Changing a nanobody against Cmr5

The target is the CRISPR type III-B/RAMP module-associated protein Cmr5, from Archaeoglobi.

Target sequence: MRMFDKFGKACELLKDIPIAKEEKEGEKKEGEVTKSFLRKVYELLYEAEGKEDYILSVGYMVARKKSRHSVEFYKRLKNIVNSLSGDWDKVREDLRGMLEQVIKIGYIRAELGEDVCKKP

Starting nanobody, numbered sequentially along the chain: EVQLVESGGGQVETGGSLRLSCQASGSISDFDLVAWFRQRPGKEREFVATIVNILNSETYGSSVKGRFTISRDNAKSTVYLQMNSLKPEDTAVYYCYAGNSYRNSWGQGTQVTVSS

The predicted pose of the binder on its target:
């Protein structure tokens, strides 16, 4: 049985994506990947009733204020979710663990300027 | 404004231990993370350890991993750094940090000196 690499997948998901602290209203940087964006991606998992519901929910959020980076994030996330098998409870648990790493990596990058994915 | 005040620094021999404290004047649970940085003589300030508050998840710089432990007590608005197996290279001014999207705060720093 192959174990799901939560940290490795989180690093793949965020590779080369800048993480901003927060979007300012009226700024031209609408749809940037921010700490709030990552938090919302994490929170949508708790509300979702299946893989397709989750993908649709994140896709809807991205479509409202998309940028190149948020669209790339979404494409990668969709591929990861679609690669997981098993019932929704198992898939959600694996995704939860990965998204916790995404939150950790993203917050550290945004607040501290550190990239834990570049360390062995 | 939340003020951060470090304490617990001092002089210790190689292999020794120290525990740093960082007292906040208000709630630290509203920040996205709390952290420790240090500035070694002649070097830029560098990352030591952090807790991402929503996850209660710790992360360490490679030079201190396995030797240092960050922790916090939200009821006391205090952040800690337990420093074990200290080396002369750990000699630095240690700074406490707390931040979110709207504000951040730094402490004034506390000196740690590790003698050979």

Every structure and outcome here is computed rather than measured, with each effect judged by comparing predicted interfaces.

Round 1. The template, meaning the best design so far, is the starting nanobody. L33F+T59E replaces its L33, which touches target Y107, E111 and L112, and its T59, which touches target I108. Gain, loss or no change? Prediction: a large loss, with no reliable placement of the binder. The ring may crowd the target helix, or the new acid may suit nonpolar I108 poorly.

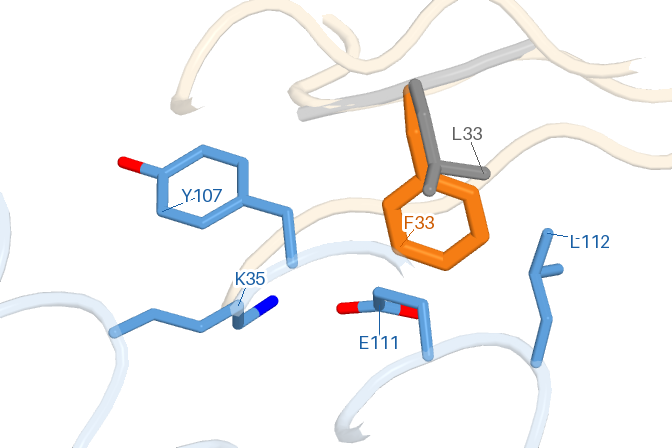
L33F overlaid on the template's pose, with the old side chain gray, the new one orange, and target K35, Y107, E111 and L112 blue. Each close-up shows one of several predicted models, with close polar atoms joined by dashes; the discussion ignores those that don't recur across predictions.

Round 2. L55F+S101A alters CDR2's L55, against target E100, I103 and K104, and CDR3's S101, hydrogen-bonded to target E22 and the K21 backbone. Does it reduce the modelled hold? Prediction: no, the hold becomes firmer, and this is the new template. F55 trades target K104 for Y42, A101 touches E22 without the hydrogen bonds, and binder Y102 reaches target E23. Pairing two aromatic rings may help, though either change could be responsible.

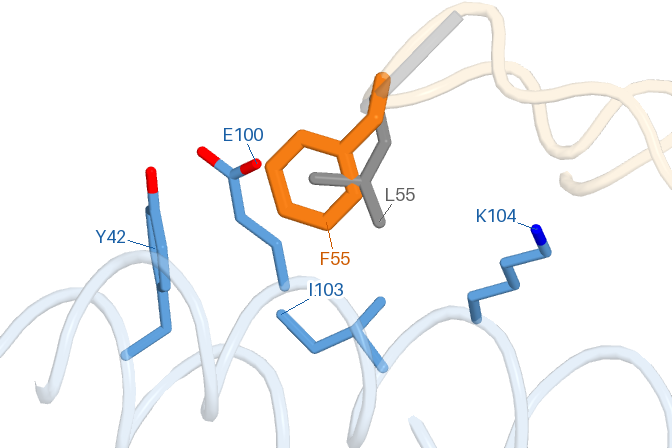
L55F with target Y42, E100, I103 and K104.

Round 3. V52L lengthens a CDR2 side chain resting on target K104, Y107 and I108. True or false: the variant is expected to bind less tightly than the template. Prediction: true, it binds less tightly, and its position is uncertain. Compact valine probably fits against this helix in a way leucine cannot.

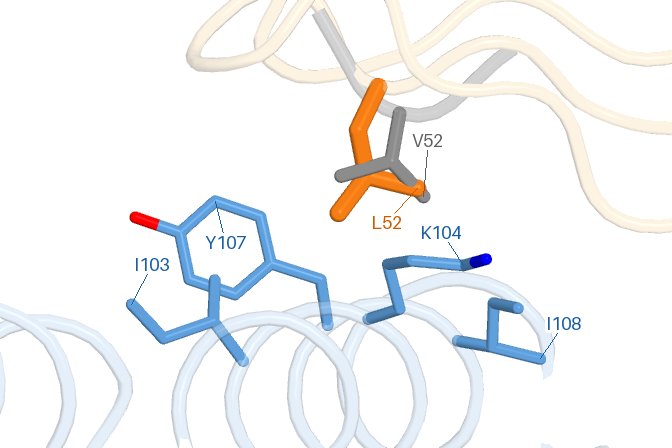
V52L with target I103, K104, Y107 and I108.

Round 4. A101Y puts a large ring in CDR3, where alanine touches target E22. Gain, loss or no change? Prediction: a loss, so the template stays. Y101 touches target K21, E22 and K35 and hydrogen-bonds to S36. Binder T59 gains packing against target K104, while binder Y102 leaves target E23. The added contacts do not explain the loss, though the ring may disturb how the loop sits.

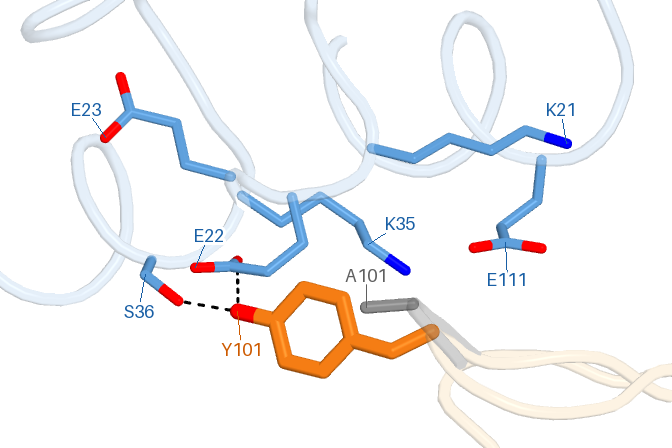
A101Y with target K21, E22, E23, K35, S36 and E111.

Round 5. T59S+Y102F trims binder T59, now hydrogen-bonded to target K104 and touching I108, and binder Y102, lying against target E23 and K24. Does it loosen the modelled hold? Prediction: yes, greatly, and no dependable complex emerges. Threonine's methyl group or tyrosine's hydroxyl may matter, but the two are removed together.

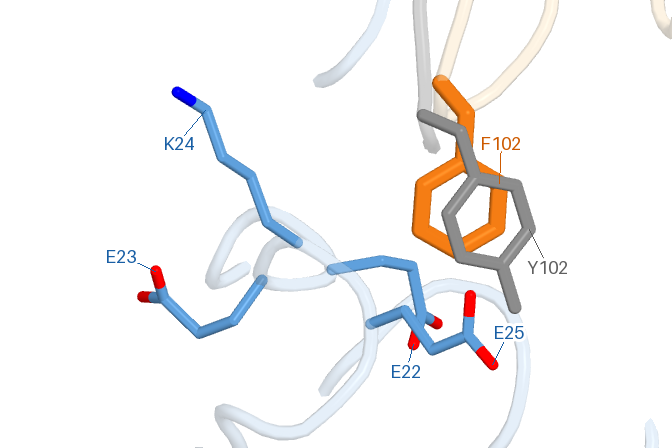
Y102F with target E22, E23, K24 and E25.

Round 6. V52L+Y102F changes binder V52, on target K104, Y107 and I108, and binder Y102, on target E23 and K24. True or false: predicted binding is weaker than the template's. Prediction: true, far weaker, with no trustworthy arrangement of the chains. V52L is unfavorable alone, so the loss cannot simply be blamed on the missing hydroxyl.

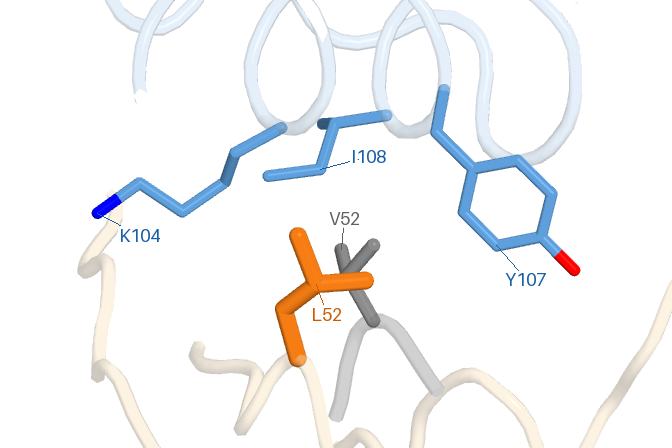
V52L with target K104, Y107 and I108.

Round 7. T59Q places a longer, neutral side chain in CDR2, where threonine hydrogen-bonds to target K104 and touches I108. Gain, loss or no change? Prediction: a gain, carried forward into the template. Q59 keeps both interactions and adds packing against target K104 and V116. Its reach seems to outweigh what goes elsewhere: binder S57's hydrogen bond to target K104, and the contacts of binder T50 and Y102 with target L112 and E23, respectively.

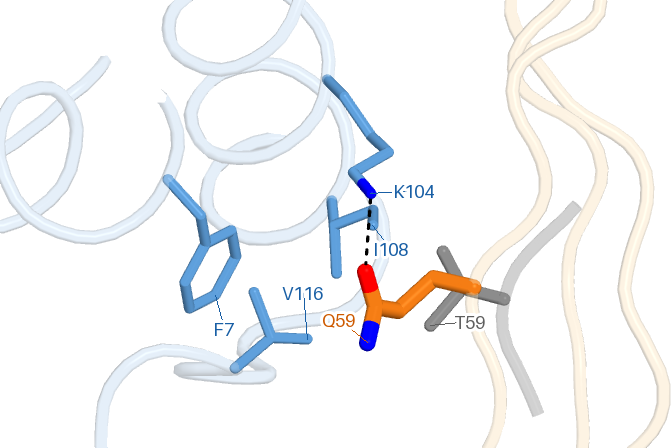
T59Q with target F7, K104, I108 and V116.

Round 8. V52L is made on the Q59 template, whose V52 still meets target K104, Y107 and I108. May I ask whether it reduces the modelled hold? Prediction: yes, sharply. L52 keeps K104 and Y107 but loses I108. Binder T50 regains target L112, while binder I54 leaves target R39. The longer side chain appears to shift CDR2 out of its fit.

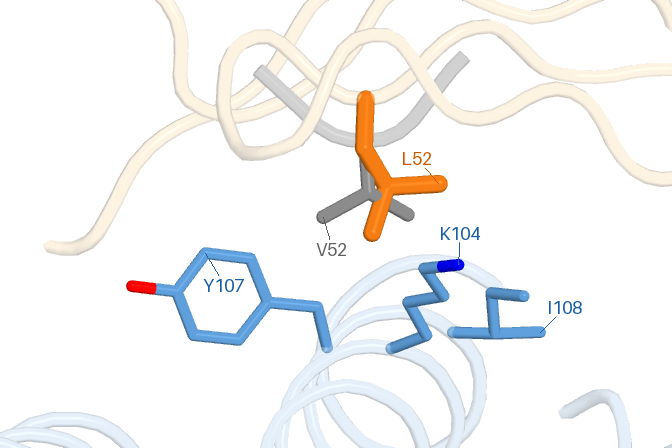
V52L with target K104, Y107 and I108.

Round 9. F55S+N104H replaces binder F55, against target Y42, E100 and I103, and CDR3's N104, which only grazes target K21. True or false: the variant is expected to bind less tightly. Prediction: true, much less tightly, and the binder cannot be placed with confidence. Losing the ring is the likelier cause, given how little N104 touches, but neither change is isolated.

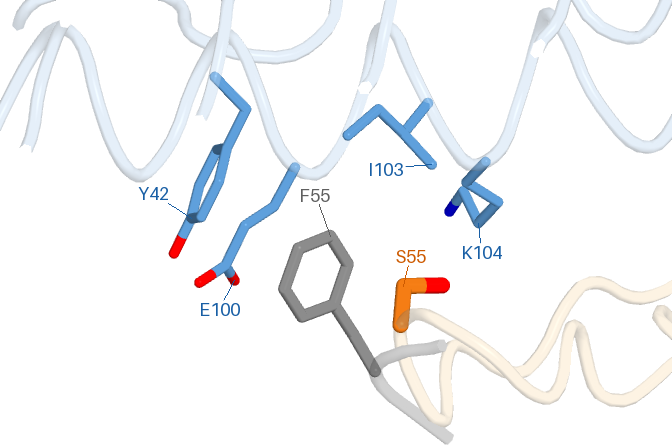
F55S overlaid on the template's pose, with target Y42, E100, I103 and K104.

Round 10. L33F+F55L enlarges CDR1's L33, now on target I108, E111 and L112, and shrinks binder F55, on target Y42, E100 and I103. Gain, loss or no change? Prediction: a large loss, without a credible bound structure. Crowding at binder position 33 and the missing ring at 55 could both contribute.

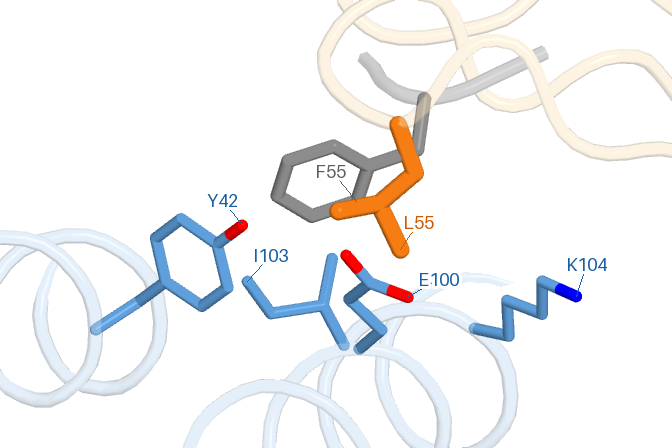
F55L with target Y42, E100, I103 and K104.

Round 11. D32S+A101R changes CDR1's D32, which forms a salt bridge with target K35, touches Y107 and lies near like-charged E111, and binder A101, against target K21 and E22. Does it weaken the modelled hold? Prediction: yes, severely, leaving the binder's position unresolved. Serine cannot keep the salt bridge, and arginine may be repelled by the target's nearby lysines.

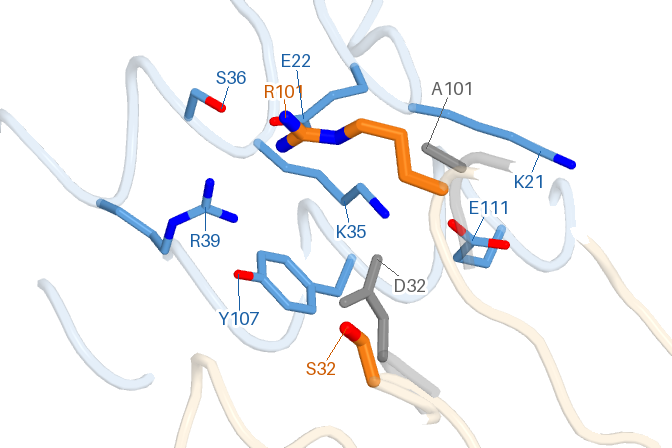
D32S+A101R overlaid on the template's pose, with target K21, E22, K35, S36, R39, Y107 and E111.

Round 12. L33Q+I54Y replaces binder L33, on target I108, E111 and L112, and CDR2's I54, on target R39 and Y107. True or false: predicted binding falls below the template's. Prediction: true, far below, and no convincing complex forms. A polar amide may suit the largely nonpolar patch poorly, or tyrosine may be too bulky for isoleucine's place.

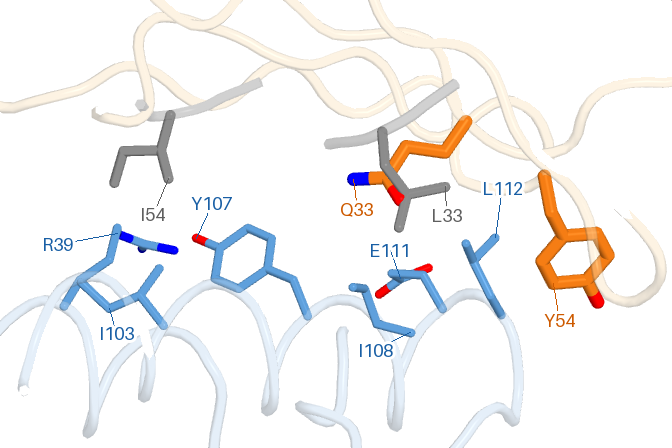
L33Q+I54Y with target R39, I103, Y107, I108, E111 and L112.

Round 13. N100K+A101D adds opposite charges to CDR3, where N100 just brushes target K21, K35 and E111, and A101 touches target K21 and E22. Gain, loss or no change? Prediction: a gain, and both changes join the template. D101 forms a salt bridge with target K35 and hydrogen-bonds to the E22 backbone. Its own backbone bonds to target K21 and E111, and K100's backbone also bonds to E111. Binder Y102 adds contacts with target K21 and E23. This network plausibly outweighs placing an acid near target E22 and E111, although neither change earns the credit alone.

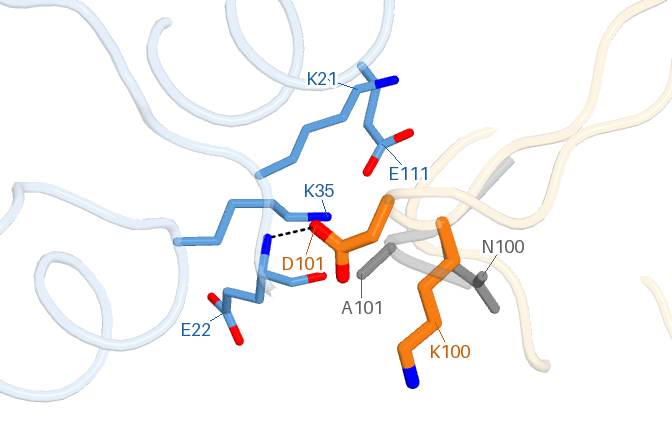
N100K+A101D with target K21, E22, K35 and E111.

Round 14. F55M puts a flexible chain in place of the binder ring touching target Y42, E100 and I103. Does it reduce the modelled hold? Prediction: yes, the hold is reduced. M55 keeps E100 and I103 but misses Y42, and binder I54 and Y102 lose target I103 and E22, respectively. This single change suggests that the aromatic contact with Y42 offers something nonpolar character alone does not.

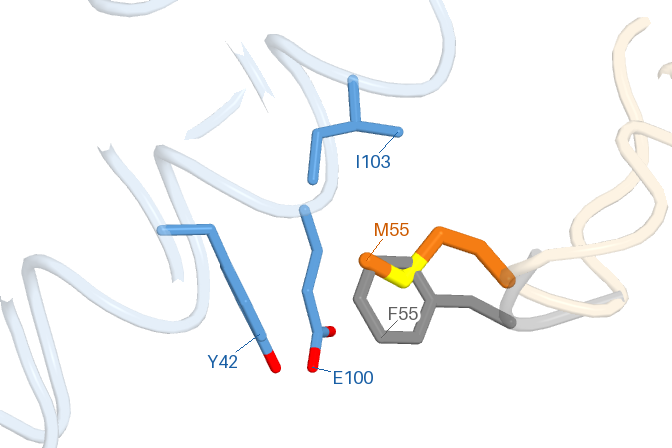
F55M with target Y42, E100 and I103.

Round 15. L33Y+D101Y replaces binder L33, against target E111 and L112, and binder D101, which pairs with target K35 and hydrogen-bonds to K21, E22 and E111. True or false: the variant is expected to bind less tightly. Prediction: true, by a wide margin, with no reliable docking position. Tyrosine cannot supply the salt bridge, and either ring may be too large for its site.

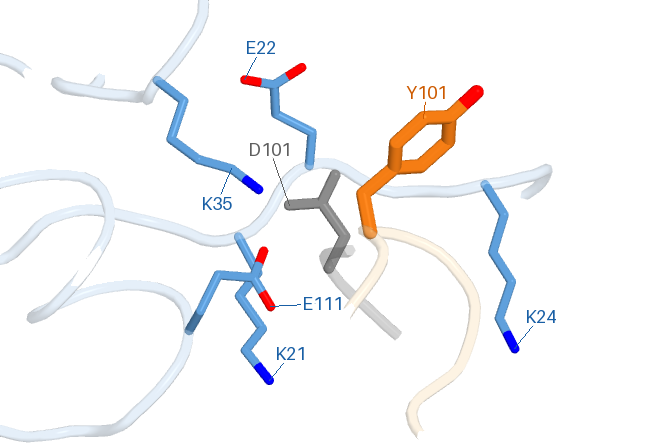
D101Y overlaid on the template's pose, with target K21, E22, K24, K35 and E111.

Round 16. S57D+G99E introduces acids at CDR2's S57, touching target K104, and CDR3's G99, in faint contact with target E111. Gain, loss or no change? Prediction: a large loss, and the bound arrangement is uncertain. Aspartate could in principle attract K104, but glutamate may bring both bulk and repulsion near E111.

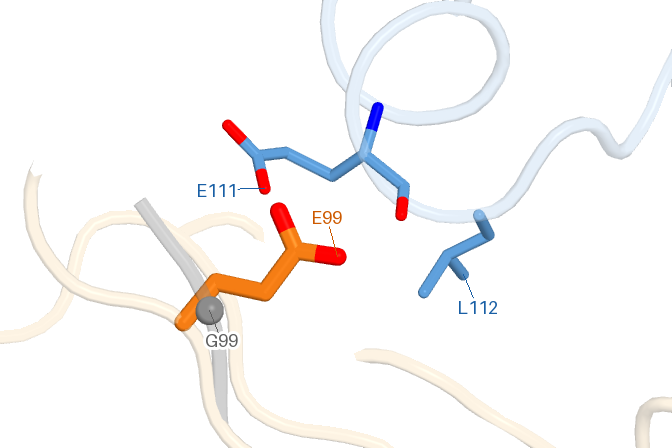
G99E overlaid on the template's pose, with target E111 and L112.

Round 17. G99D changes only the binder glycine that skims target E111. Does it lessen the modelled hold? Prediction: yes, greatly, and the binder finds no dependable placement. Repulsion from E111 would fit both acids tried here, as would a lack of room or a need for glycine's flexible backbone.

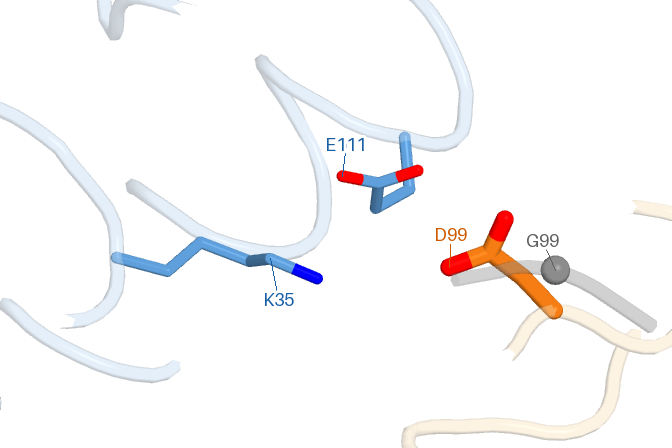
G99D with target K35 and E111.

Round 18. A35G+I54V removes a carbon each from CDR1's A35, on target L112, and binder I54, on target R39, I103 and Y107. True or false: predicted binding is weaker than the template's. Prediction: true, far weaker. G35 makes no lasting target contact, V54 keeps I103 and Y107 but loses R39, and binder Y102 leaves target E22. Either trim may leave a gap in a close fit.

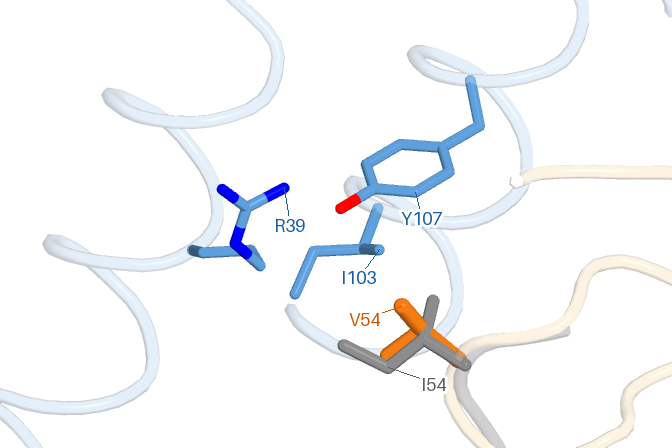
I54V with target R39, I103 and Y107.

The best design overall is the template from round 13. It carries L55F+T59Q+N100K+S101D relative to the starting nanobody and is predicted to bind far better, in a confidently modelled complex.

Final sequence: EVQLVESGGGQVETGGSLRLSCQASGSISDFDLVAWFRQRPGKEREFVATIVNIFNSEQYGSSVKGRFTISRDNAKSTVYLQMNSLKPEDTAVYYCYAGKDYRNSWGQGTQVTVSS

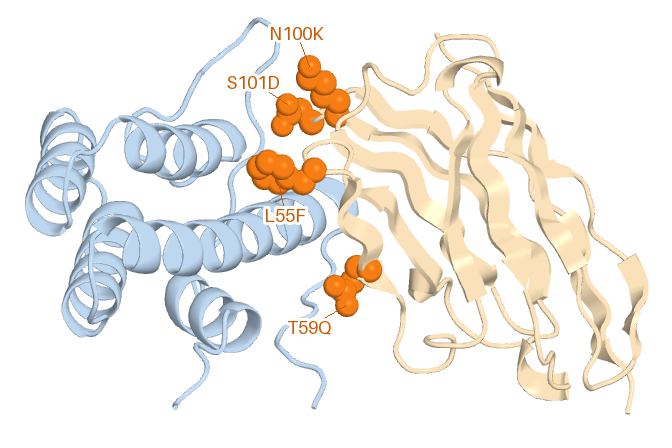
The whole final complex, with the target pale blue, the binder pale orange and the side chains that differ from the start as orange spheres.

What does this target want from a binder? The predictions favor a close, mostly nonpolar fit along the target helix running from E100 to L112. Binder L33, A35, T50, Y97 and framework F37 and F47 gather around target L112, while binder V52 and I54 cover target Y107 and its neighbors. Compact valine is preferred to leucine at binder position 52, an aromatic ring suits 55 beside target Y42, and long, neutral glutamine suits 59, reaching target K104 and V116.

At the charged edge of the site, the predictions favor designs with aspartates at binder positions 32 and 101, both paired with target K35. These accompany backbone hydrogen bonds from binder K100 and D101, and binder Y102 lying along the target loop from K21 to E23.

The clearest things to avoid in the binder, each tested alone, are leucine at 52, methionine at 55, aspartate in place of G99 and tyrosine at 101. Rings or glutamine at 33, phenylalanine at 102, removal of D32 and smaller residues at 35 or 54 also appear in poorly predicted designs, but only alongside another change, so those warnings are less certain.